# A nanobody against a Sel1 repeat protein

The target is a Sel1 repeat family protein from Alphaproteobacteria, possibly a single domain of it. The site is mostly helical, with a few loop residues, and mixes hydrophobic and charged side chains.

Target sequence: MGERIDTFVNDCQTKAEKGVAESQYDRGLLYSIGKGVPRDYVAAHKWFNLAAMCGMPEARDLRAELAGQMTKEDVAEAVRQARAWLATDLVCPVESGPSPELGLAHF

Starting nanobody: QVQLQESGGGLVQAGGSLRLSCAASGTIFRILEMGWYRQAPGKERELVASIFRWGDTDYADSVKGRFTISRDNAKNTVYLQMNSLKPEDTAVYYCAVRRPRFRGPGGEPDYWGQGTQVTVSS

Modelled complex:
Amino acid sequence: MGERIDTFVNDCQTKAEKGVAESQYDRGLLYSIGKGVPRDYVAAHKWFNLAAMCGMPEARDLRAELAGQMTKEDVAEAVRQARAWLATDLVCPVESGPSPELGLAHF
Amino acid sequence: QVQLQESGGGLVQAGGSLRLSCAASGTIFRILEMGWYRQAPGKERELVASIFRWGDTDYADSVKGRFTISRDNAKNTVYLQMNSLKPEDTAVYYCAVRRPRFRGPGGEPDYWGQGTQVTVSS
């Protein structure tokens, strides 16, 4: 059944934290409309930004549209959170899954 | 800009079946909801079935149990399986999509196909 939004949300959250760009986009979408999670434009902007960085540049269009609904302060916070995520979490698995031993040192 | 290409329409006898397909291209990654609408001569366009990215569906009462909508997110394609067709199903069937909206009510589809004729003879 395609009506179990909780399963979709959980799958997106798991994959997004591992750097899967499409799941980061879906997570941003869910936050932007408040489906399965409370609506949160800061989180949505953050996850669209990460999706764009991790291999889905098309997410920039939704990020820009969403930013038009946000204060400048909230956009700045979303950017800060995206940068913090990249600094402390595993890098995007663009072609292969990175590991600490093999890491993408050029980050 | 999303482009929609419908296929699968045609002439069929009452009781028969058809399968409509609609492939989306262009800026497609941003599609939230895909669906089928139909318009018979002299009537207003009406929703037939729709499906969200996460799989939730909606059907017009007149087609429940006879029509099934499905979607392939990897191909950005929506399908409408139409069984037990009746002459009153005769219409032009339009594929339509909605993008996410962050302000204002949800509403009319954002992009439409050119339509495909379905004719059900008695």

Residues are numbered sequentially along each chain, not by an antibody scheme. All structures and binding effects here are computed, not measured. Each design mutates the parent, the best nanobody so far, and is compared with it.

## The binding loops at the helical face

How do tyrosine in place of Trp54 and leucine in place of Gly55, both in CDR2, change affinity for the target?

Prediction: They probably lower it. The parent's Trp54 rests against target Ile5, Phe8, Ile33 and Lys35, while Gly55 has no steady contact. The variant cannot be placed confidently. A smaller ring or a less flexible loop could be responsible.

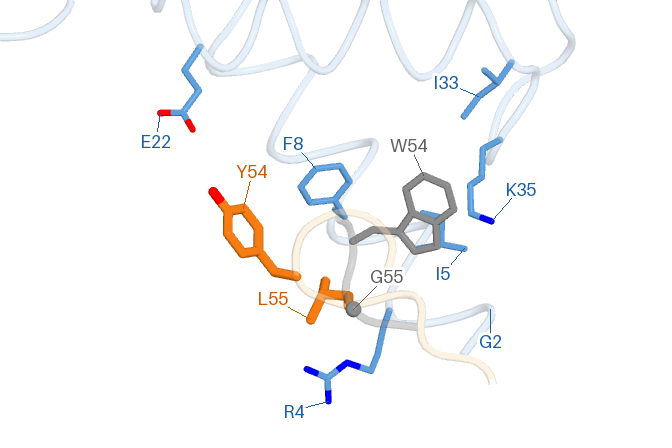
Tyr54 and Leu55 near target Ile5, Phe8, Ile33 and Lys35, with old side chains gray, new ones orange and target residues blue. In every panel, a dashed line is a polar contact in that particular model; some don't hold up in repeat predictions, and the text doesn't count them.

How does a design with leucine in place of Arg30 (CDR1) and glutamine in place of Phe102 (CDR3) compare with the parent?

Prediction: It binds far more weakly, with no reliable pose. Arg30 only grazes the target, whereas Phe102 lies against target Ser32, Leu62, Glu65 and Leu66, its backbone hydrogen-bonded to Tyr41. Polar glutamine may suit those leucines poorly, though neither mutation is isolated.

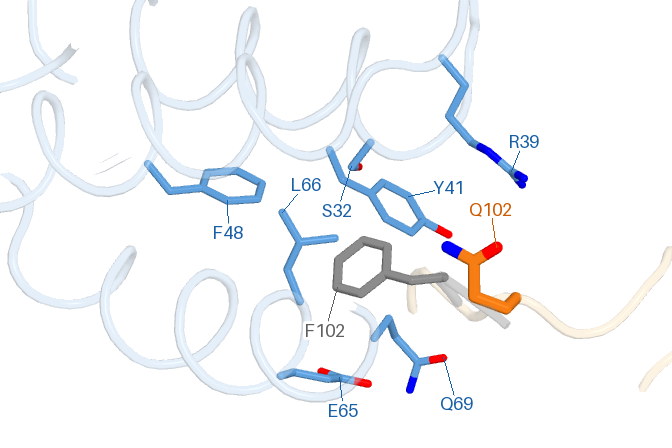
Glutamine in place of Phe102, laid onto the parent's pose near target Ser32, Tyr41, Glu65 and Leu66.

What's the likely effect of tyrosine in place of both Arg30 and CDR3's Arg99?

Prediction: Likely a loss in binding. In the parent, Arg99 forms a salt bridge with target Glu65, and Arg30 brushes target Tyr25, Met56 and Leu62. The variant's pose is uncertain, but removing two positive charges beside an acidic surface may be costly.

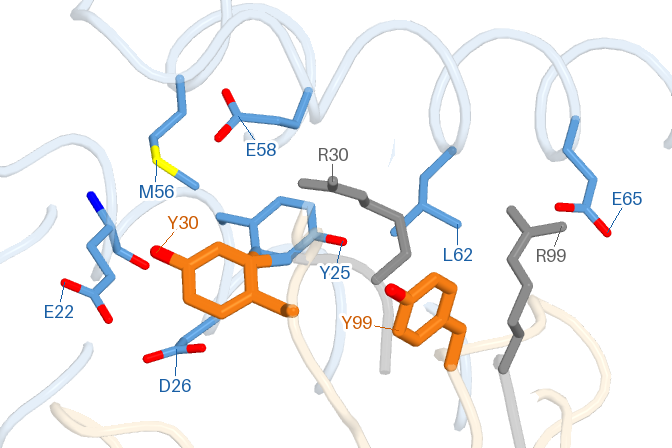
Tyr30 and Tyr99 with target Tyr25, Glu58, Leu62 and Glu65.

Can you tell how binding shifts, if at all, with valine in place of Arg99 and asparagine in place of Arg103?

Prediction: It shifts sharply downward. The mutations remove the CDR3 side chains that pair with target Glu65 and lean on target Gln69. No dependable pose emerges, and the blame cannot be divided.

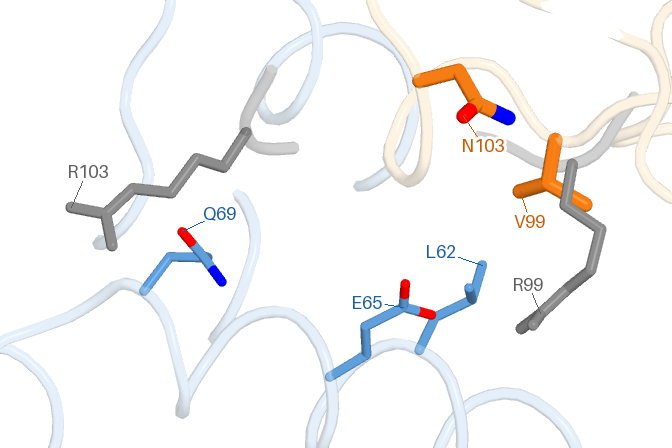
Val99 and Asn103, laid onto the parent's pose near target Leu62, Glu65 and Gln69.

Is binding worse or better with arginine in place of CDR2's Asp56?

Prediction: Worse. Asp56 makes only glancing contact with target Gly2, and the variant has no trustworthy pose, so contacts do not explain this. Repulsion from nearby target Lys35 is one possibility.

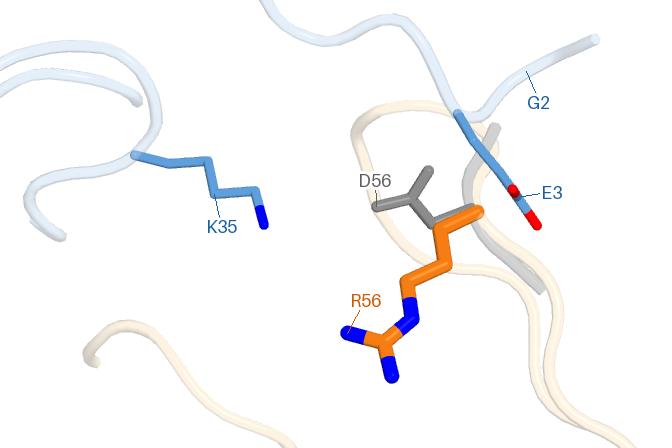
Arginine in place of Asp56, laid onto the parent's pose near target Gly2, Glu3 and Lys35.

True or false: a design with tyrosine in place of Trp54 and methionine in place of Phe102 binds less tightly than the parent?

Prediction: True, it binds less tightly, and its placement is unresolved. Both mutations keep some hydrophobic character, but each may cover less surface than the original ring. Their separate effects are unknown.

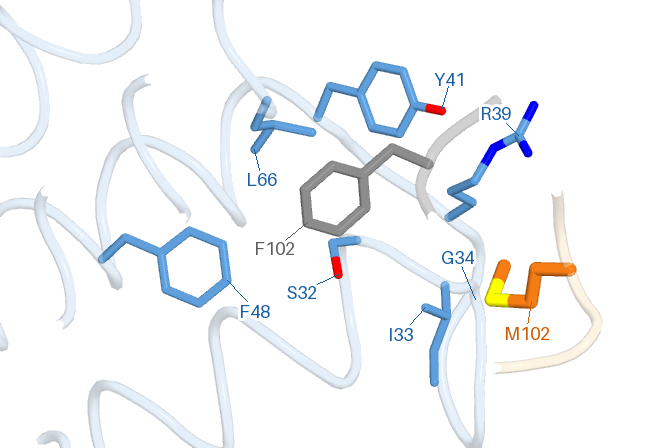
Methionine in place of Phe102, laid onto the parent's pose near target Ser32, Tyr41 and Leu66.

## Around target Tyr25 and Lys35

How does glutamine in place of CDR1's Phe29 change affinity?

Prediction: It probably leaves it about unchanged, and the parent stays. The backbone hydrogen bond to target Tyr25 survives. The side chain trades contact with Tyr25 for target Glu58, while binder Arg53 now meets Tyr25. The ring appears dispensable.

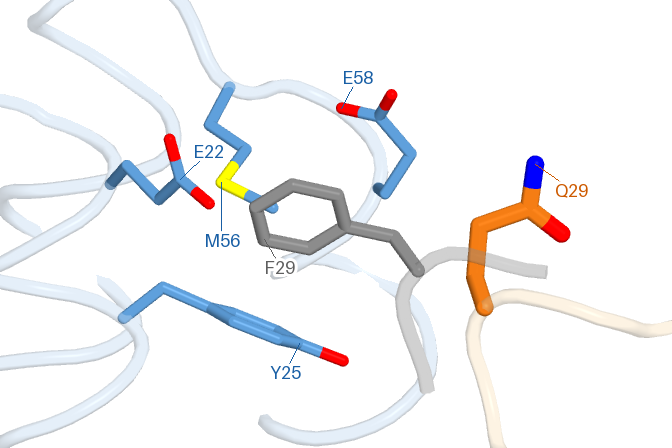
Glutamine in place of Phe29, with target Tyr25, Met56 and Glu58.

How does a design with serine in place of Phe29 and glycine in place of Arg99 compare with the parent?

Prediction: It binds more tightly, and both mutations carry forward. Ser29 keeps the backbone bond to target Tyr25, while Gly99 gives up the Glu65 salt bridge and has no steady contact. The pose shifts, bringing binder Ile28 against target Ala105, and binder Ile31 and Met34 against target Phe107. Smaller residues may permit this reseating, but neither earns the credit alone.

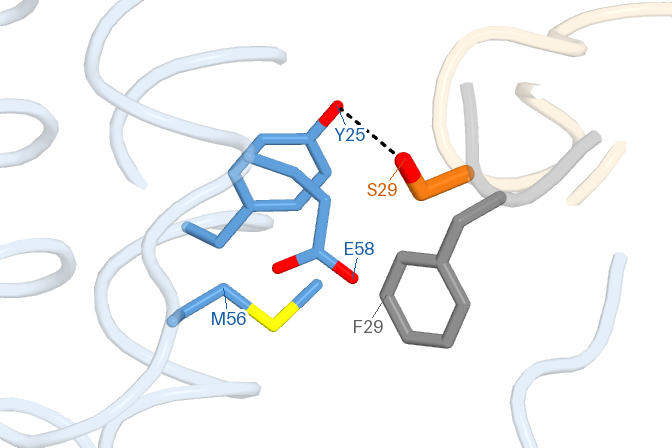
Serine in place of Phe29 near target Tyr25, Met56 and Glu58, with the old binder laid onto the new pose.

What's the likely effect of aspartate in place of CDR2's Phe52?

Prediction: Likely a gain in binding, and this design becomes the parent. Phe52 hardly reaches target Phe107, whereas Asp52 forms a salt bridge with target Lys35. The charge pair seems to outweigh losing the contact between binder Ile28 and target Ala105.

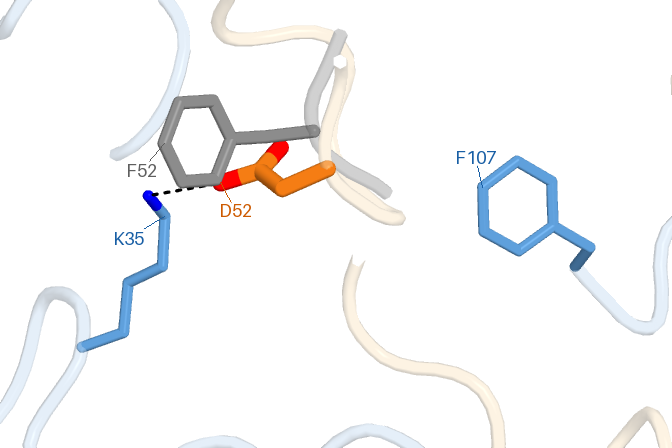
Aspartate in place of Phe52, with target Lys35 and Phe107.

## Around target Leu62 and Glu65

Can you tell how binding shifts, if at all, with methionine in place of Arg30?

Prediction: It shifts downward. In this parent, Arg30 holds a salt bridge to target Glu65; methionine settles against target Leu62 instead, and binder Ser29 loses its packing with Tyr25. Binder Arg103 picks up Glu65, and Phe102 gains a backbone bond to target Gln69, apparently without compensating. Positive charge seems useful at position 30.

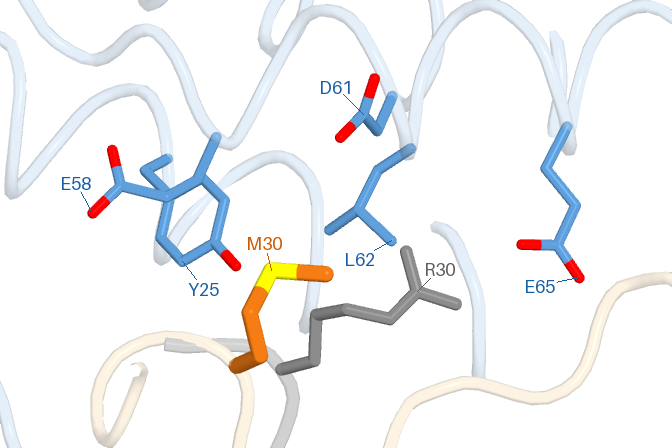
Methionine in place of Arg30, with target Tyr25, Leu62 and Glu65.

Is binding worse or better with isoleucine in place of Phe102?

Prediction: Worse. Isoleucine keeps target Glu65 and Leu66 but loses Ser32 and Leu62, although binder Pro100 gains contact with target Leu29. Hydrophobicity alone seems insufficient: a broad ring spans this patch better than a short, branched chain.

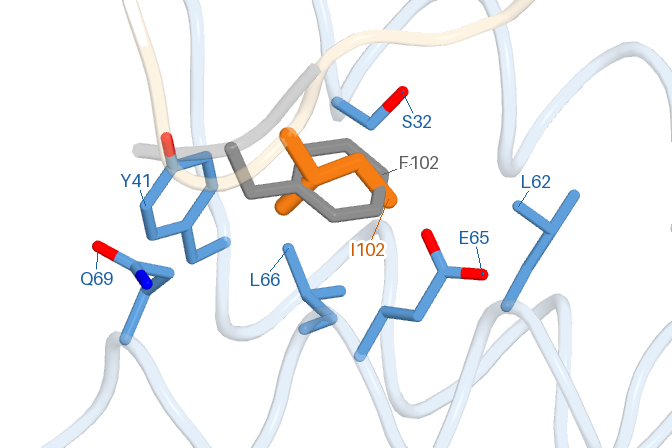
Isoleucine in place of Phe102, with target Ser32, Leu62, Glu65 and Leu66.

## The charge pairs of CDR2

True or false: a design with tyrosine in place of Asp52 binds less tightly than the parent?

Prediction: True, it binds less tightly. The salt bridge to target Lys35 disappears, and tyrosine finds no lasting partner. The pose moves, and binder Trp54 loses target Leu29. Both aromatics tried here trail aspartate, suggesting that charge matters more than bulk.

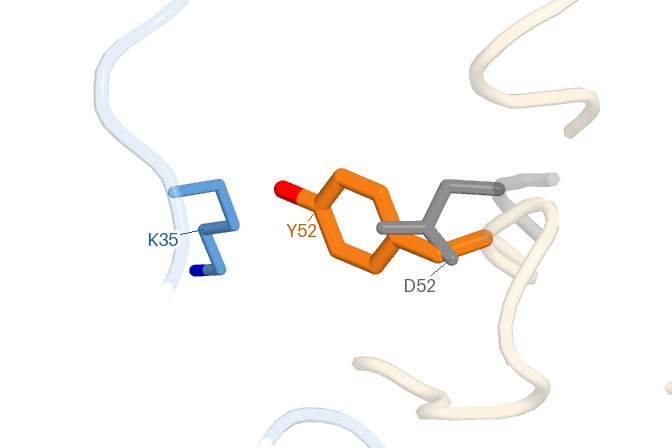
Tyrosine in place of Asp52, with target Lys35.

How does asparagine in place of Arg53 change affinity?

Prediction: It probably lowers it greatly. Arg53 forms a salt bridge with target Asp26 and lies along target Leu29; short, neutral asparagine does neither. The pose shifts, and binder Trp54 again loses Leu29. Arginine's reach and charge may anchor the loop.

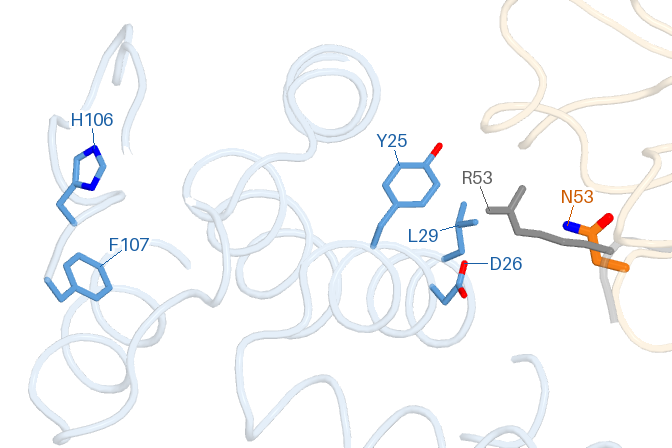
Asparagine in place of Arg53, with target Tyr25, Asp26 and Leu29.

## The CDR3 edge and the CDR2 hydrophobic patch

How does a design with aspartate in place of Arg103 compare with the parent?

Prediction: It binds more tightly and becomes the parent. Arg103 rests on target Gln69, whereas aspartate scarcely meets it, and binder Phe102 takes up that contact. The shorter side chain may make room for the ring, though the contacts show no direct benefit from the negative charge.

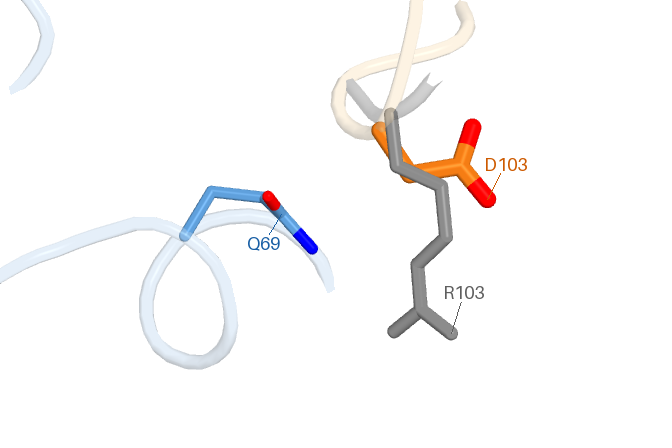
Aspartate in place of Arg103, with target Gln69.

What's the likely effect of serine in place of Trp54?

Prediction: Likely a loss in binding. Tryptophan here covers target Ile5, Phe8, Leu29, Leu30, Ile33 and Lys35, while serine retains only Phe8. Binder Pro100 picks up Leu29, but the mostly hydrophobic patch appears to need a large ring.

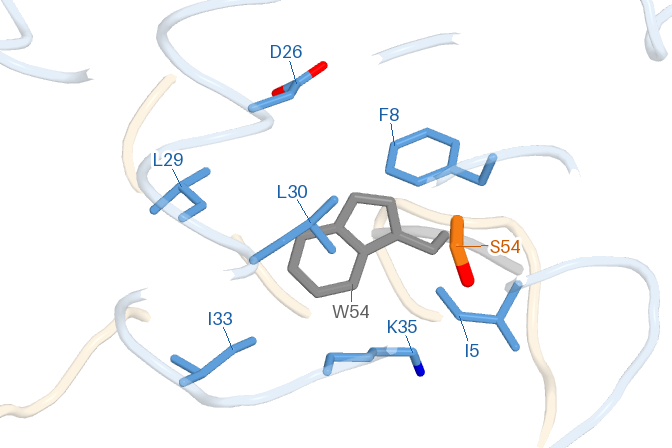
Serine in place of Trp54, with target Ile5, Phe8, Leu29, Leu30, Ile33 and Lys35.

Can you tell how binding shifts, if at all, with asparagine in place of CDR3's Arg101?

Prediction: It doesn't shift appreciably, and the parent stays. Neither side chain steadily contacts the target, which probably explains the tolerance. Binder Asp103 gains contact with target Gln69, to no evident advantage.

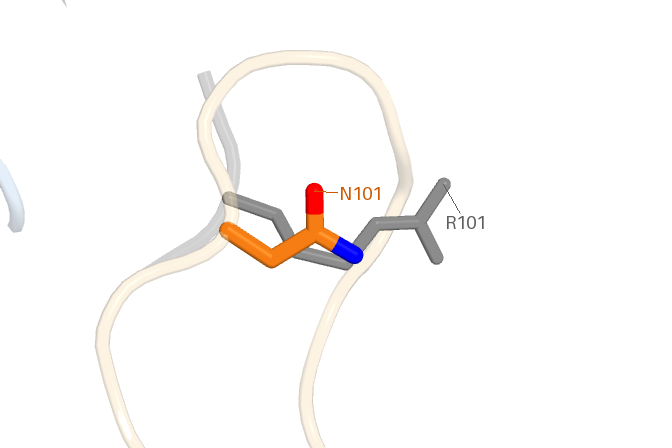
Asparagine in place of Arg101, with no target residue close enough to draw.

## The whole interface

The best design carries serine in place of Phe29, aspartate in place of Phe52, glycine in place of Arg99 and aspartate in place of Arg103. It is predicted to bind far better than the start, with moderate confidence in its interface.

Final nanobody: QVQLQESGGGLVQAGGSLRLSCAASGTISRILEMGWYRQAPGKERELVASIDRWGDTDYADSVKGRFTISRDNAKNTVYLQMNSLKPEDTAVYYCAVRGPRFDGPGGEPDYWGQGTQVTVSS

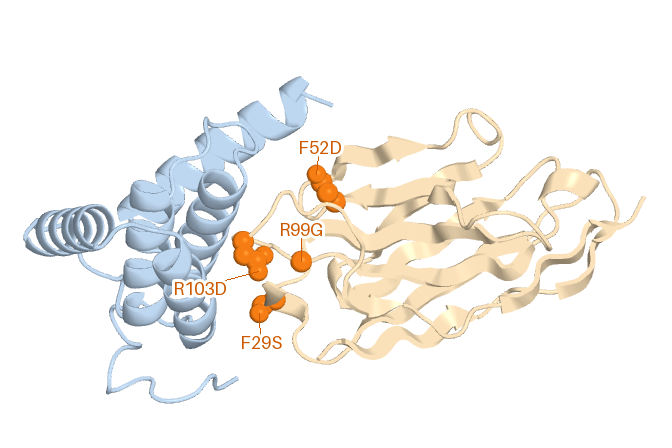
The final complex, with the target pale blue, the binder pale orange and side chains that differ from the start as orange spheres.

The predictions favor two large aromatic anchors: binder Trp54 on the patch around target Phe8 and Ile33, and binder Phe102 across target Leu62, Leu66 and their neighbors. They also favor matched charges, with binder Arg53 facing target Asp26, Arg30 facing Glu65, and Asp52 and Asp56 facing Lys35.

Binder Leu32 and Pro100 add hydrophobic contact, and position 29 bonds to target Tyr25 through its backbone without needing a ring. Serine there and glycine at 99 are favored as a pair, aspartate is preferred to arginine at 103, and position 101 tolerates asparagine. The changes to avoid, by these predictions, are shrinking either aromatic anchor, neutralizing positions 30, 52 or 53, and reversing the charge at 56.